Engineer: The target is a diadenosine tetraphosphate hydrolase from Actinomycetes: MTNNCWFCTDDRGTDAPPGGWFLDDGTWRAGAAPPSMAAAGTVILEARRHVVDQGGFDEHEAATFVPVVGGLLAAMRTGLGCERVYQWSTMAAFEHFHVWLLPWRTSSLHEGPAHLVDVVHHPASDAEAAEAAARVAASMGVPA

The starting design is a 63-residue minibinder: MTEKEFILRTMRVTAEELAAGTFGEKSYVLDANGEILKFSKEERMALSKAFLEAADKFEEENS

Predicted starting complex, target first:
């Protein structure tokens, strides 16, 4: 179970994503999605604990999830200049709660399903992902 | 599992769900308005192909 979970591996903890963990409060962790599969600025927010979904959250997770997501969305808007953020669940593939946050702008080529195609077809370099992550990190904790 | 395995599983399971018409049961996307994205059959088949192409390209470049 947890031994086959990427989110629980020691390597994930020690091999931080490009630009580092811009959120890690012991309960939640957020950083750039692996750049080889997603456009720069794509973020994964994950639970530190191996919990399947919101129904399994403990009291602290339940109390902090909404404010944490809200803080991340605000930091993404400020740091990346995006207007909106798509939220993507891949829970069919995994039993460790996480959500992908996909920035979207009016200048983006498409919206809806086509935006997802754009994201997966334009993977980032490590440098591009790190630059986007640094912008989000610089905006963490700044009121929107 | 490794990061490579995580990436490939994400892409390939998502493609399978889209092709089978089961996307939305355990996986979903909220769009810019916070609404669950809906897909026509044509859209989900196209997105399925896009995920498989991305997976194949990643595997080729990282094998």
């Amino acid at each position: 179970m947890t031994n086959n979970c990427w989110f629980c591996t020691d390597d994930r903890g020690t091999d931080a994503p490009p630009g580092g963990w811009f959120l890690d409060d012991g309960t939640w962790r957020a950083g750039a999605a692996p750049p080889s599969m997603a456009a720069a600025g794509t973020v994964i927010l994950e639970a530190r604990r191996h919990v399947v979904d919101q129904g399994g959250f403990d009291e602290h997770e339940a109390a902090t999830f909404v404010p944490v997501v809200g803080g991340l969305l605000a930091a993404m808007r400020t740091g990346l200049g995006c207007e909106r953020v798509y939220q993507w669940s891949t829970m069919a593939a995994f039993e460790h709660f996480h959500v992908w946050l996909l920035p979207w702008r009016t200048s983006s080529l498409h919206e809806g399903p086509a935006h997802l195609v754009d994201v997966v077809h334009h993977p980032a370099s490590d440098a591009e992902a790190a630059e986007a992550a640094a912008r989000v990190a610089a905006s963490m904790g700044v009121p929107a | 599992m490794t990061e490579k395995e995580f990436i490939l599983r994400t892409m390939r399971v998502t493609a399978e769900e889209l092709a089978a018409g089961t996307f939305g049961e355990k996986s979903y996307v909220l769009d810019a308005n916070g609404e669950i994205l809906k897909f026509s059959k044509e859209e989900r088949m196209a997105l399925s192909k896009a995920f498989l192409e991305a997976a194949d390209k990643f595997e080729e470049e990282n094998s």

Where does it sit?

Analyst: Its strand pairs with the target strand carrying Q87 and S89. Its first helix lies against target W6, P34, M37 and F94, and its third against target L116, V117 and V120. Every structure and binding outcome here is a computational prediction, not a measurement.

Engineer: Call the best design so far the reference, beginning with this one. What does F23I/A32G/L37A do?

Analyst: Predicted binding is about the same, so the reference stays. In the binder's loop, L37 rests on target Y86, G112 and P113, whereas alanine only grazes P113. G32 loosens the contact with target R84, and position 23 loses a marginal one with W88. These contacts seem dispensable, though new ones elsewhere may compensate.

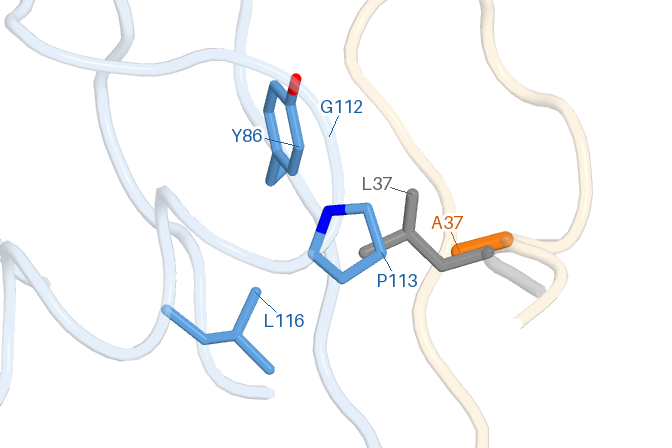
L37A beside target Y86, G112 and P113, with the old side chain gray, the new one orange and target residues blue. Here and below, any dashes link polar atoms that lie close in one sampled model; a bond that most other predictions lack is treated as absent in the text.

Engineer: How about F6I/D31I/A50I?

Analyst: The modelled interaction gets much weaker. In the reference, F6 on the first helix nestles among target W6, F7, F94 and W100, while D31 is peripheral and A50 meets target V117. Isoleucine may fill that aromatic pocket poorly, but this design cannot be placed reliably, and any of the substitutions could contribute.

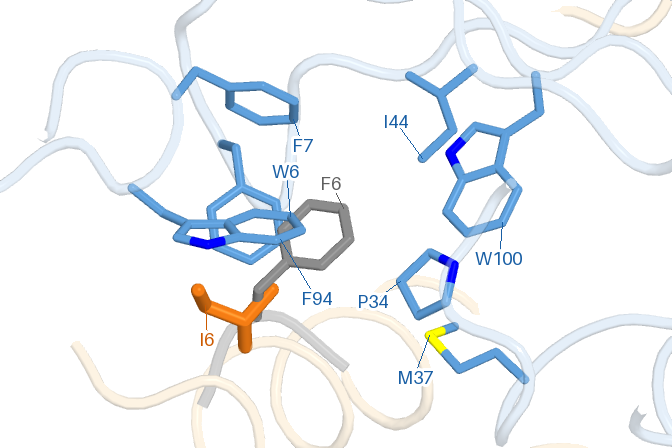
F6I among target W6, F7, F94 and W100.

Engineer: And R9V/E43L/L47F?

Analyst: It is predicted to weaken binding. Binder R9 normally hydrogen-bonds to the backbone of target A93, which a valine side chain cannot do. L47 sits on target L116 and V117, and E43 skims P113. The new binding geometry is uncertain, leaving the cause open.

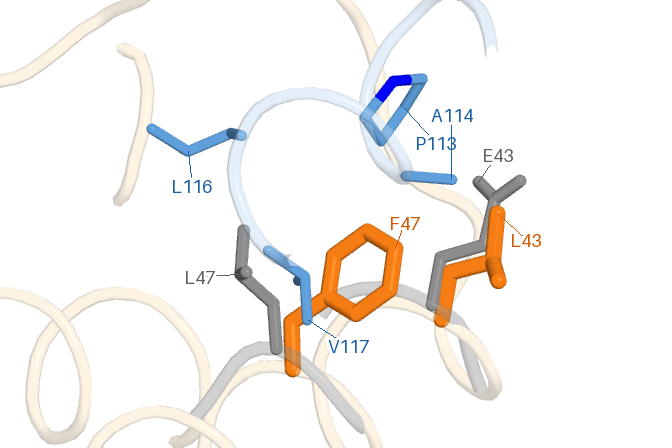
L47F and E43L near target P113, L116 and V117.

Engineer: What happens with K26D/S27N/E43M?

Analyst: Predicted binding weakens. Binder K26 leans on target A92, and S27, on the strand, hydrogen-bonds to that residue's backbone. Reversing a charge and enlarging the serine might disturb this close fit, but there is no dependable structure to confirm it.

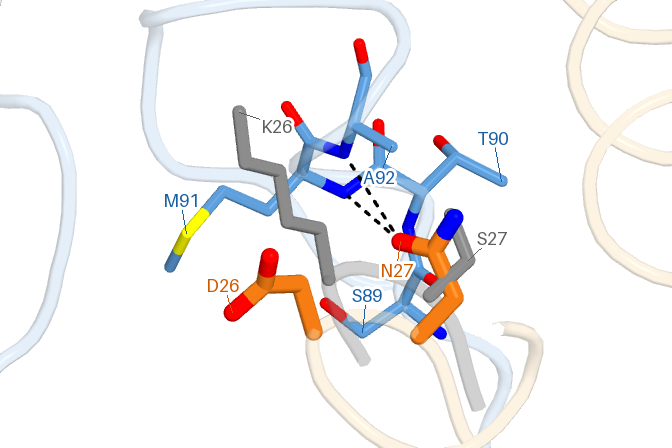
S27N and K26D beside target S89 through A92.

Engineer: What about K26Y/Y28N/E60K?

Analyst: The modelled interaction gets stronger, and this becomes the reference. Y26 retains the contact with target A92 and adds a backbone hydrogen bond to M91, while binder S27 now bonds to target T90. N28 gives up packing against target S89 but keeps their backbone pairing. Position 60 makes no lasting contact either way. Extended strand pairing plausibly explains the gain, though no substitution is isolated.

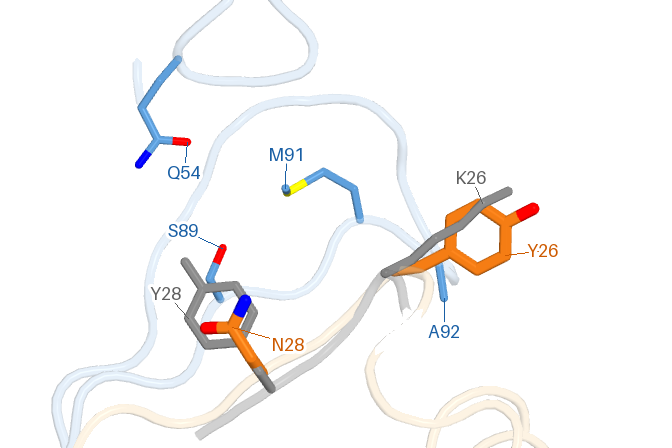
K26Y and Y28N with target S89, M91 and A92.

Engineer: From there, I7S/T10V/S27T?

Analyst: That is predicted to weaken binding greatly. I7 covers target P34 and M37; serine hydrogen-bonds to S36 but leaves P34. V10 adds contact with target F94, and T27 trades the bond to target T90 for packing on W88. The new contacts apparently fail to repay the losses.

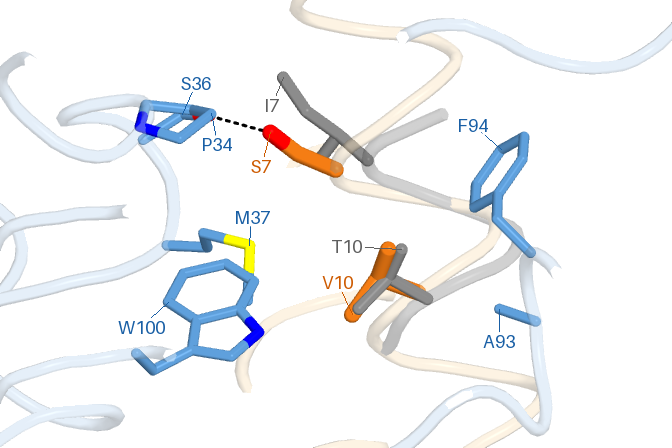
T10V and I7S near target P34, S36, M37 and F94.

Engineer: How does F23Y/Y26F/F58P fare?

Analyst: The modelled interaction is far weaker. The original residues touch target W88, A92 and S36, respectively, and their replacements cannot be located with confidence. Proline lacks a backbone NH and may disrupt the third helix, although the two hydroxyl changes could also matter.

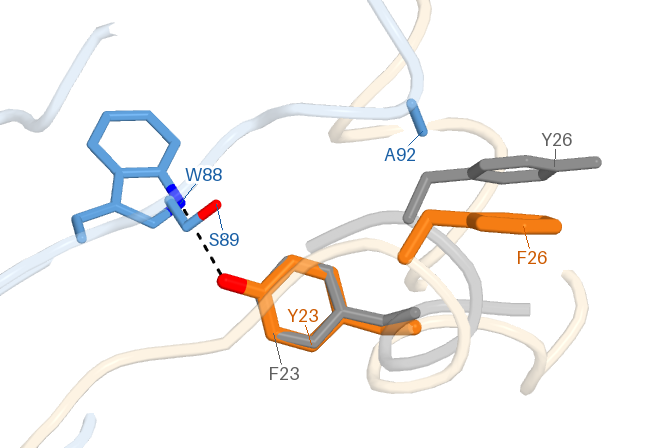
Y26F and F23Y beside target W88, S89 and A92.

Engineer: And I7L/R9F/F23L?

Analyst: Predicted binding falls sharply. L7 keeps the same partners, target P34 and M37. F9 still lies on target A93 and F94 but loses arginine's hydrogen bond, and L23 scarcely reaches target W88. Those losses suggest that hydrophobicity alone is insufficient here.

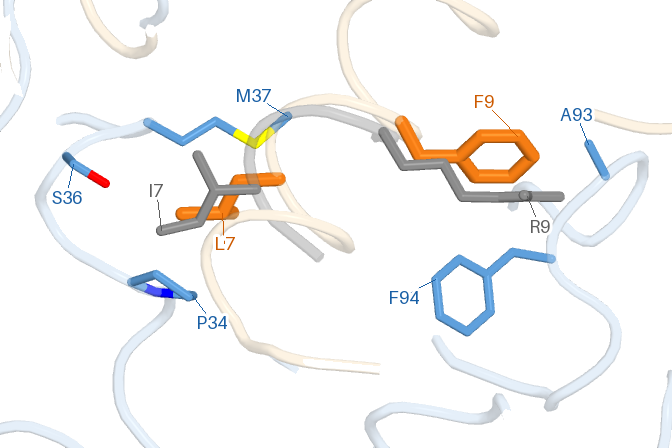
I7L and R9F with target P34, M37, A93 and F94.

Engineer: What does M11R/S27T/V29I do?

Analyst: It weakens the modelled interaction. R11 adds a hydrogen bond to the backbone of target S36, and T27 this time keeps the bond to T90. On the binder's strand, I29 holds target W88 and L116 but loses Y86. Extra bulk may fit the strand less well, though the contacts offer no clear explanation.

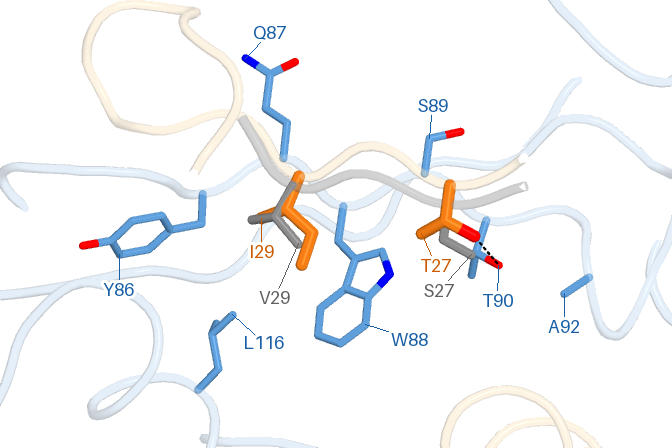
V29I and S27T against target Y86, W88, T90 and L116.

Engineer: How about E3Y/S27H/L47I?

Analyst: Binding is predicted to be much weaker. Y3 adds contact with target P34, but H27 loses the hydrogen bond to T90, and neighbouring binder Y26 loses its bond to target M91. I47 touches target P113 in place of W88. Both frayed strand pairing and poorer packing around that tryptophan could be responsible.

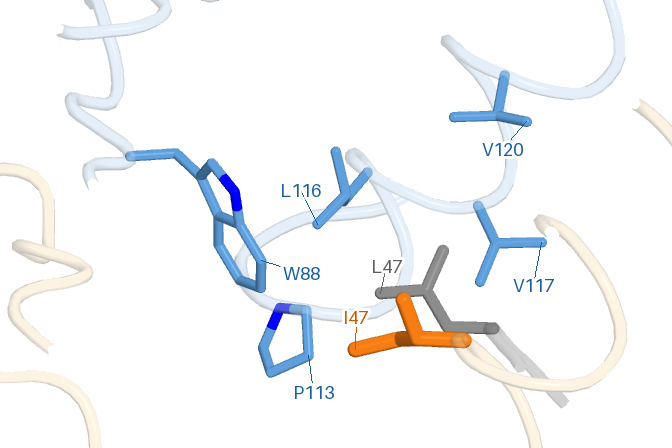
L47I among target W88, P113, L116 and V117.

Engineer: And E3K/F6M/D31A?

Analyst: The modelled interaction is essentially unchanged, and the reference stands. K3 swaps contact with target W6 for a salt bridge to D15. M6 keeps target W6 and F94 but loses F7 and M37, while A31 still meets Y86. Flexible methionine may be tolerable in the pocket, or the salt bridge may offset a cost.

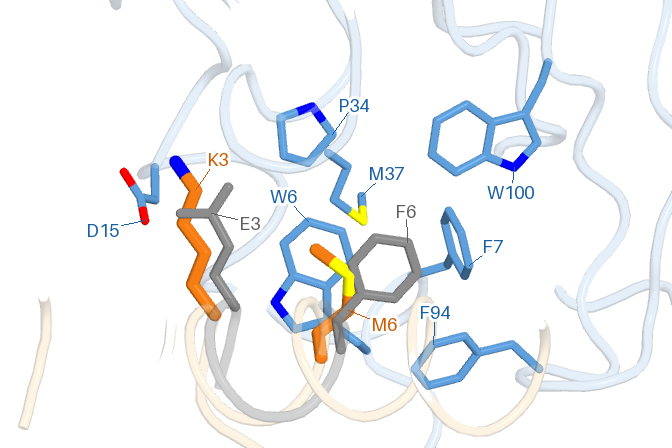
F6M and E3K near target W6, D15 and F94.

Engineer: What comes of M11Y/A20S/N28F?

Analyst: A weaker modelled interaction. Y11 gains target V120 and a hydrogen bond to M37's backbone, F28 adds packing on target S89, and position 20 stays off the interface. However, binder Y26 and S27 lose their bonds to target M91 and T90, which may outweigh the added aromatic contact.

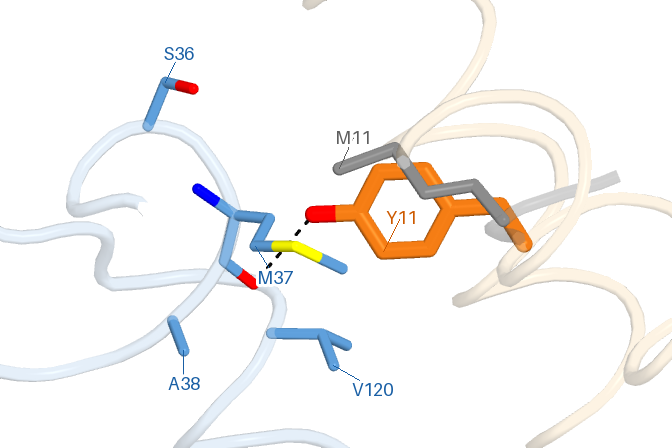
M11Y beside target S36, M37 and V120.

Engineer: What about L47F/A54I/F58R?

Analyst: It is predicted to weaken binding substantially. F47 leaves target W88 and L116 for P113 and A114. I54 gains packing on target V120 and H121, and R58 hydrogen-bonds to the target backbone, yet binder S27 loses target T90. Bulkier residues on the third helix may shift the binder's seating.

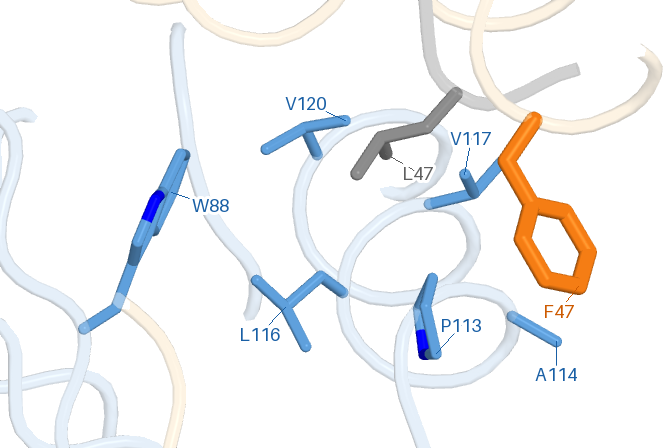
L47F among target W88, P113, A114 and L116.

Engineer: And E3M/E43Y/L47V?

Analyst: The modelled interaction weakens markedly. In the reference, E3 touches target W6, E43 touches P113, and L47 spans W88, L116 and V117. Valine may be too short for that span, but no trustworthy arrangement emerges to show it.

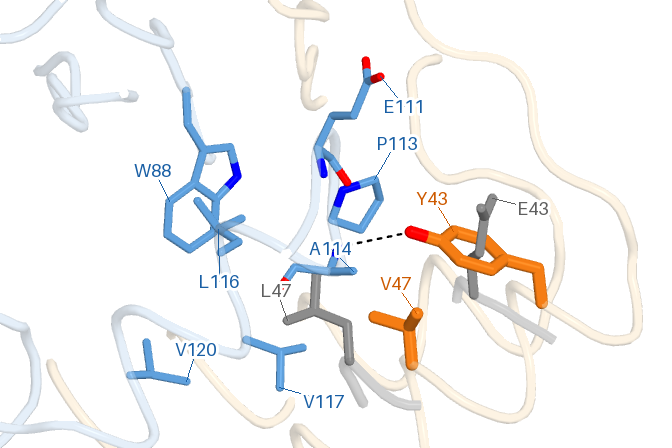
L47V and E43Y near target W88, P113, L116 and V117.

Engineer: How does M11Q/Y26K/F51L fare?

Analyst: It is predicted to strengthen binding greatly and becomes the reference. The restored K26 keeps the backbone bond to target M91, so that bond needs no tyrosine, and it lies against M91 as well as A92. Q11 only brushes target M37, where methionine packs, and L51 keeps target V120 while releasing W88. The smaller leucine might let the helix settle better, but the contacts alone do not explain so large a gain.

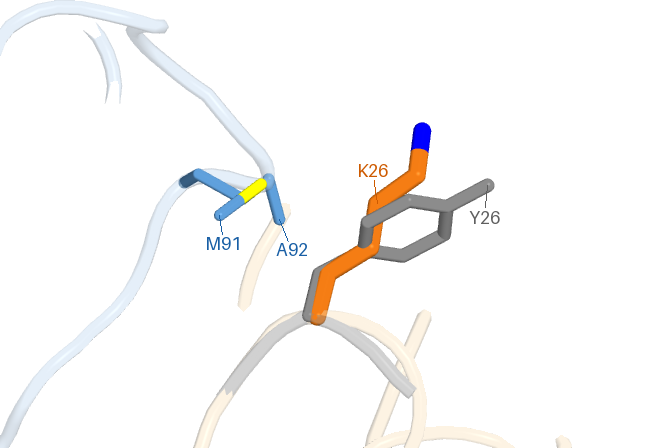
Y26K beside target M91 and A92.

Engineer: From that reference, F6I/E17N/D31I?

Analyst: Predicted binding becomes far weaker. I6 keeps target W6 and F94 but loses F7, P34, M37 and W100, and binder M1 and E3 come away from target W6. N17 still meets target A92, and I31 trades packing on Y86 for a backbone bond to Q87. An underfilled aromatic pocket is the likeliest cause, although both designs with F6I also carry D31I.

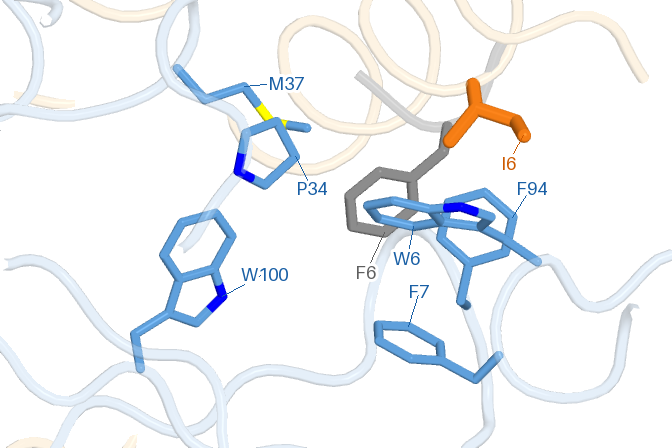
F6I among target W6, F7, P34, M37, F94 and W100.

Engineer: Which design is best overall?

Analyst: The one carrying M11Q/Y28N/F51L/E60K relative to the start, with a confidently modelled interface and much stronger predicted binding: MTEKEFILRTQRVTAEELAAGTFGEKSNVLDANGEILKFSKEERMALSKALLEAADKFEKENS

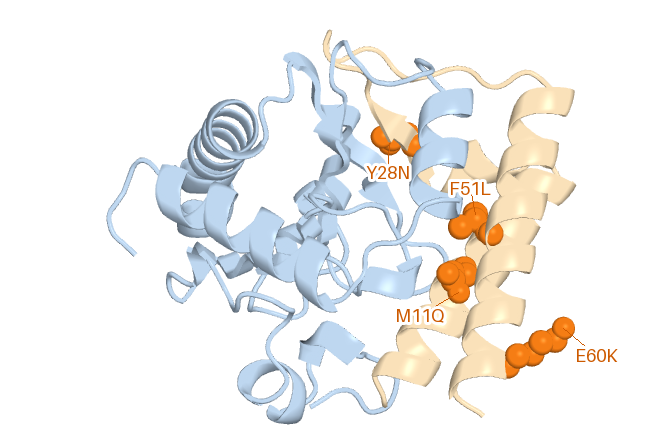
The whole final complex, with the target pale blue, the binder pale orange and side chains that differ from the start as orange spheres.

Engineer: So what does this target want from a binder?

Analyst: Because substitutions come in groups, the preferences are inferences. On the first helix, the predictions favor F6 in the target's aromatic pocket, with methionine possibly tolerated, a hydrophobic I7 over target P34 and M37, and R9 bonding to the backbone of target A93.

Along the strand, they favor backbone pairing of binder positions 26, 28 and 30 with target M91, S89 and Q87. That goes with K26, N28, a small S27 bonding to target T90, and a compact V29. On the third helix, they favor L47 across target W88, L116 and V117, and L51 on target V120, at least alongside binder Q11 and K26.

They disfavor designs with isoleucine at 6, larger residues at 27, aromatic or beta-branched residues at 47, or proline in the third helix. Extra contacts elsewhere seldom rescue predicted binding once the aromatic pocket or the strand pairing is disturbed.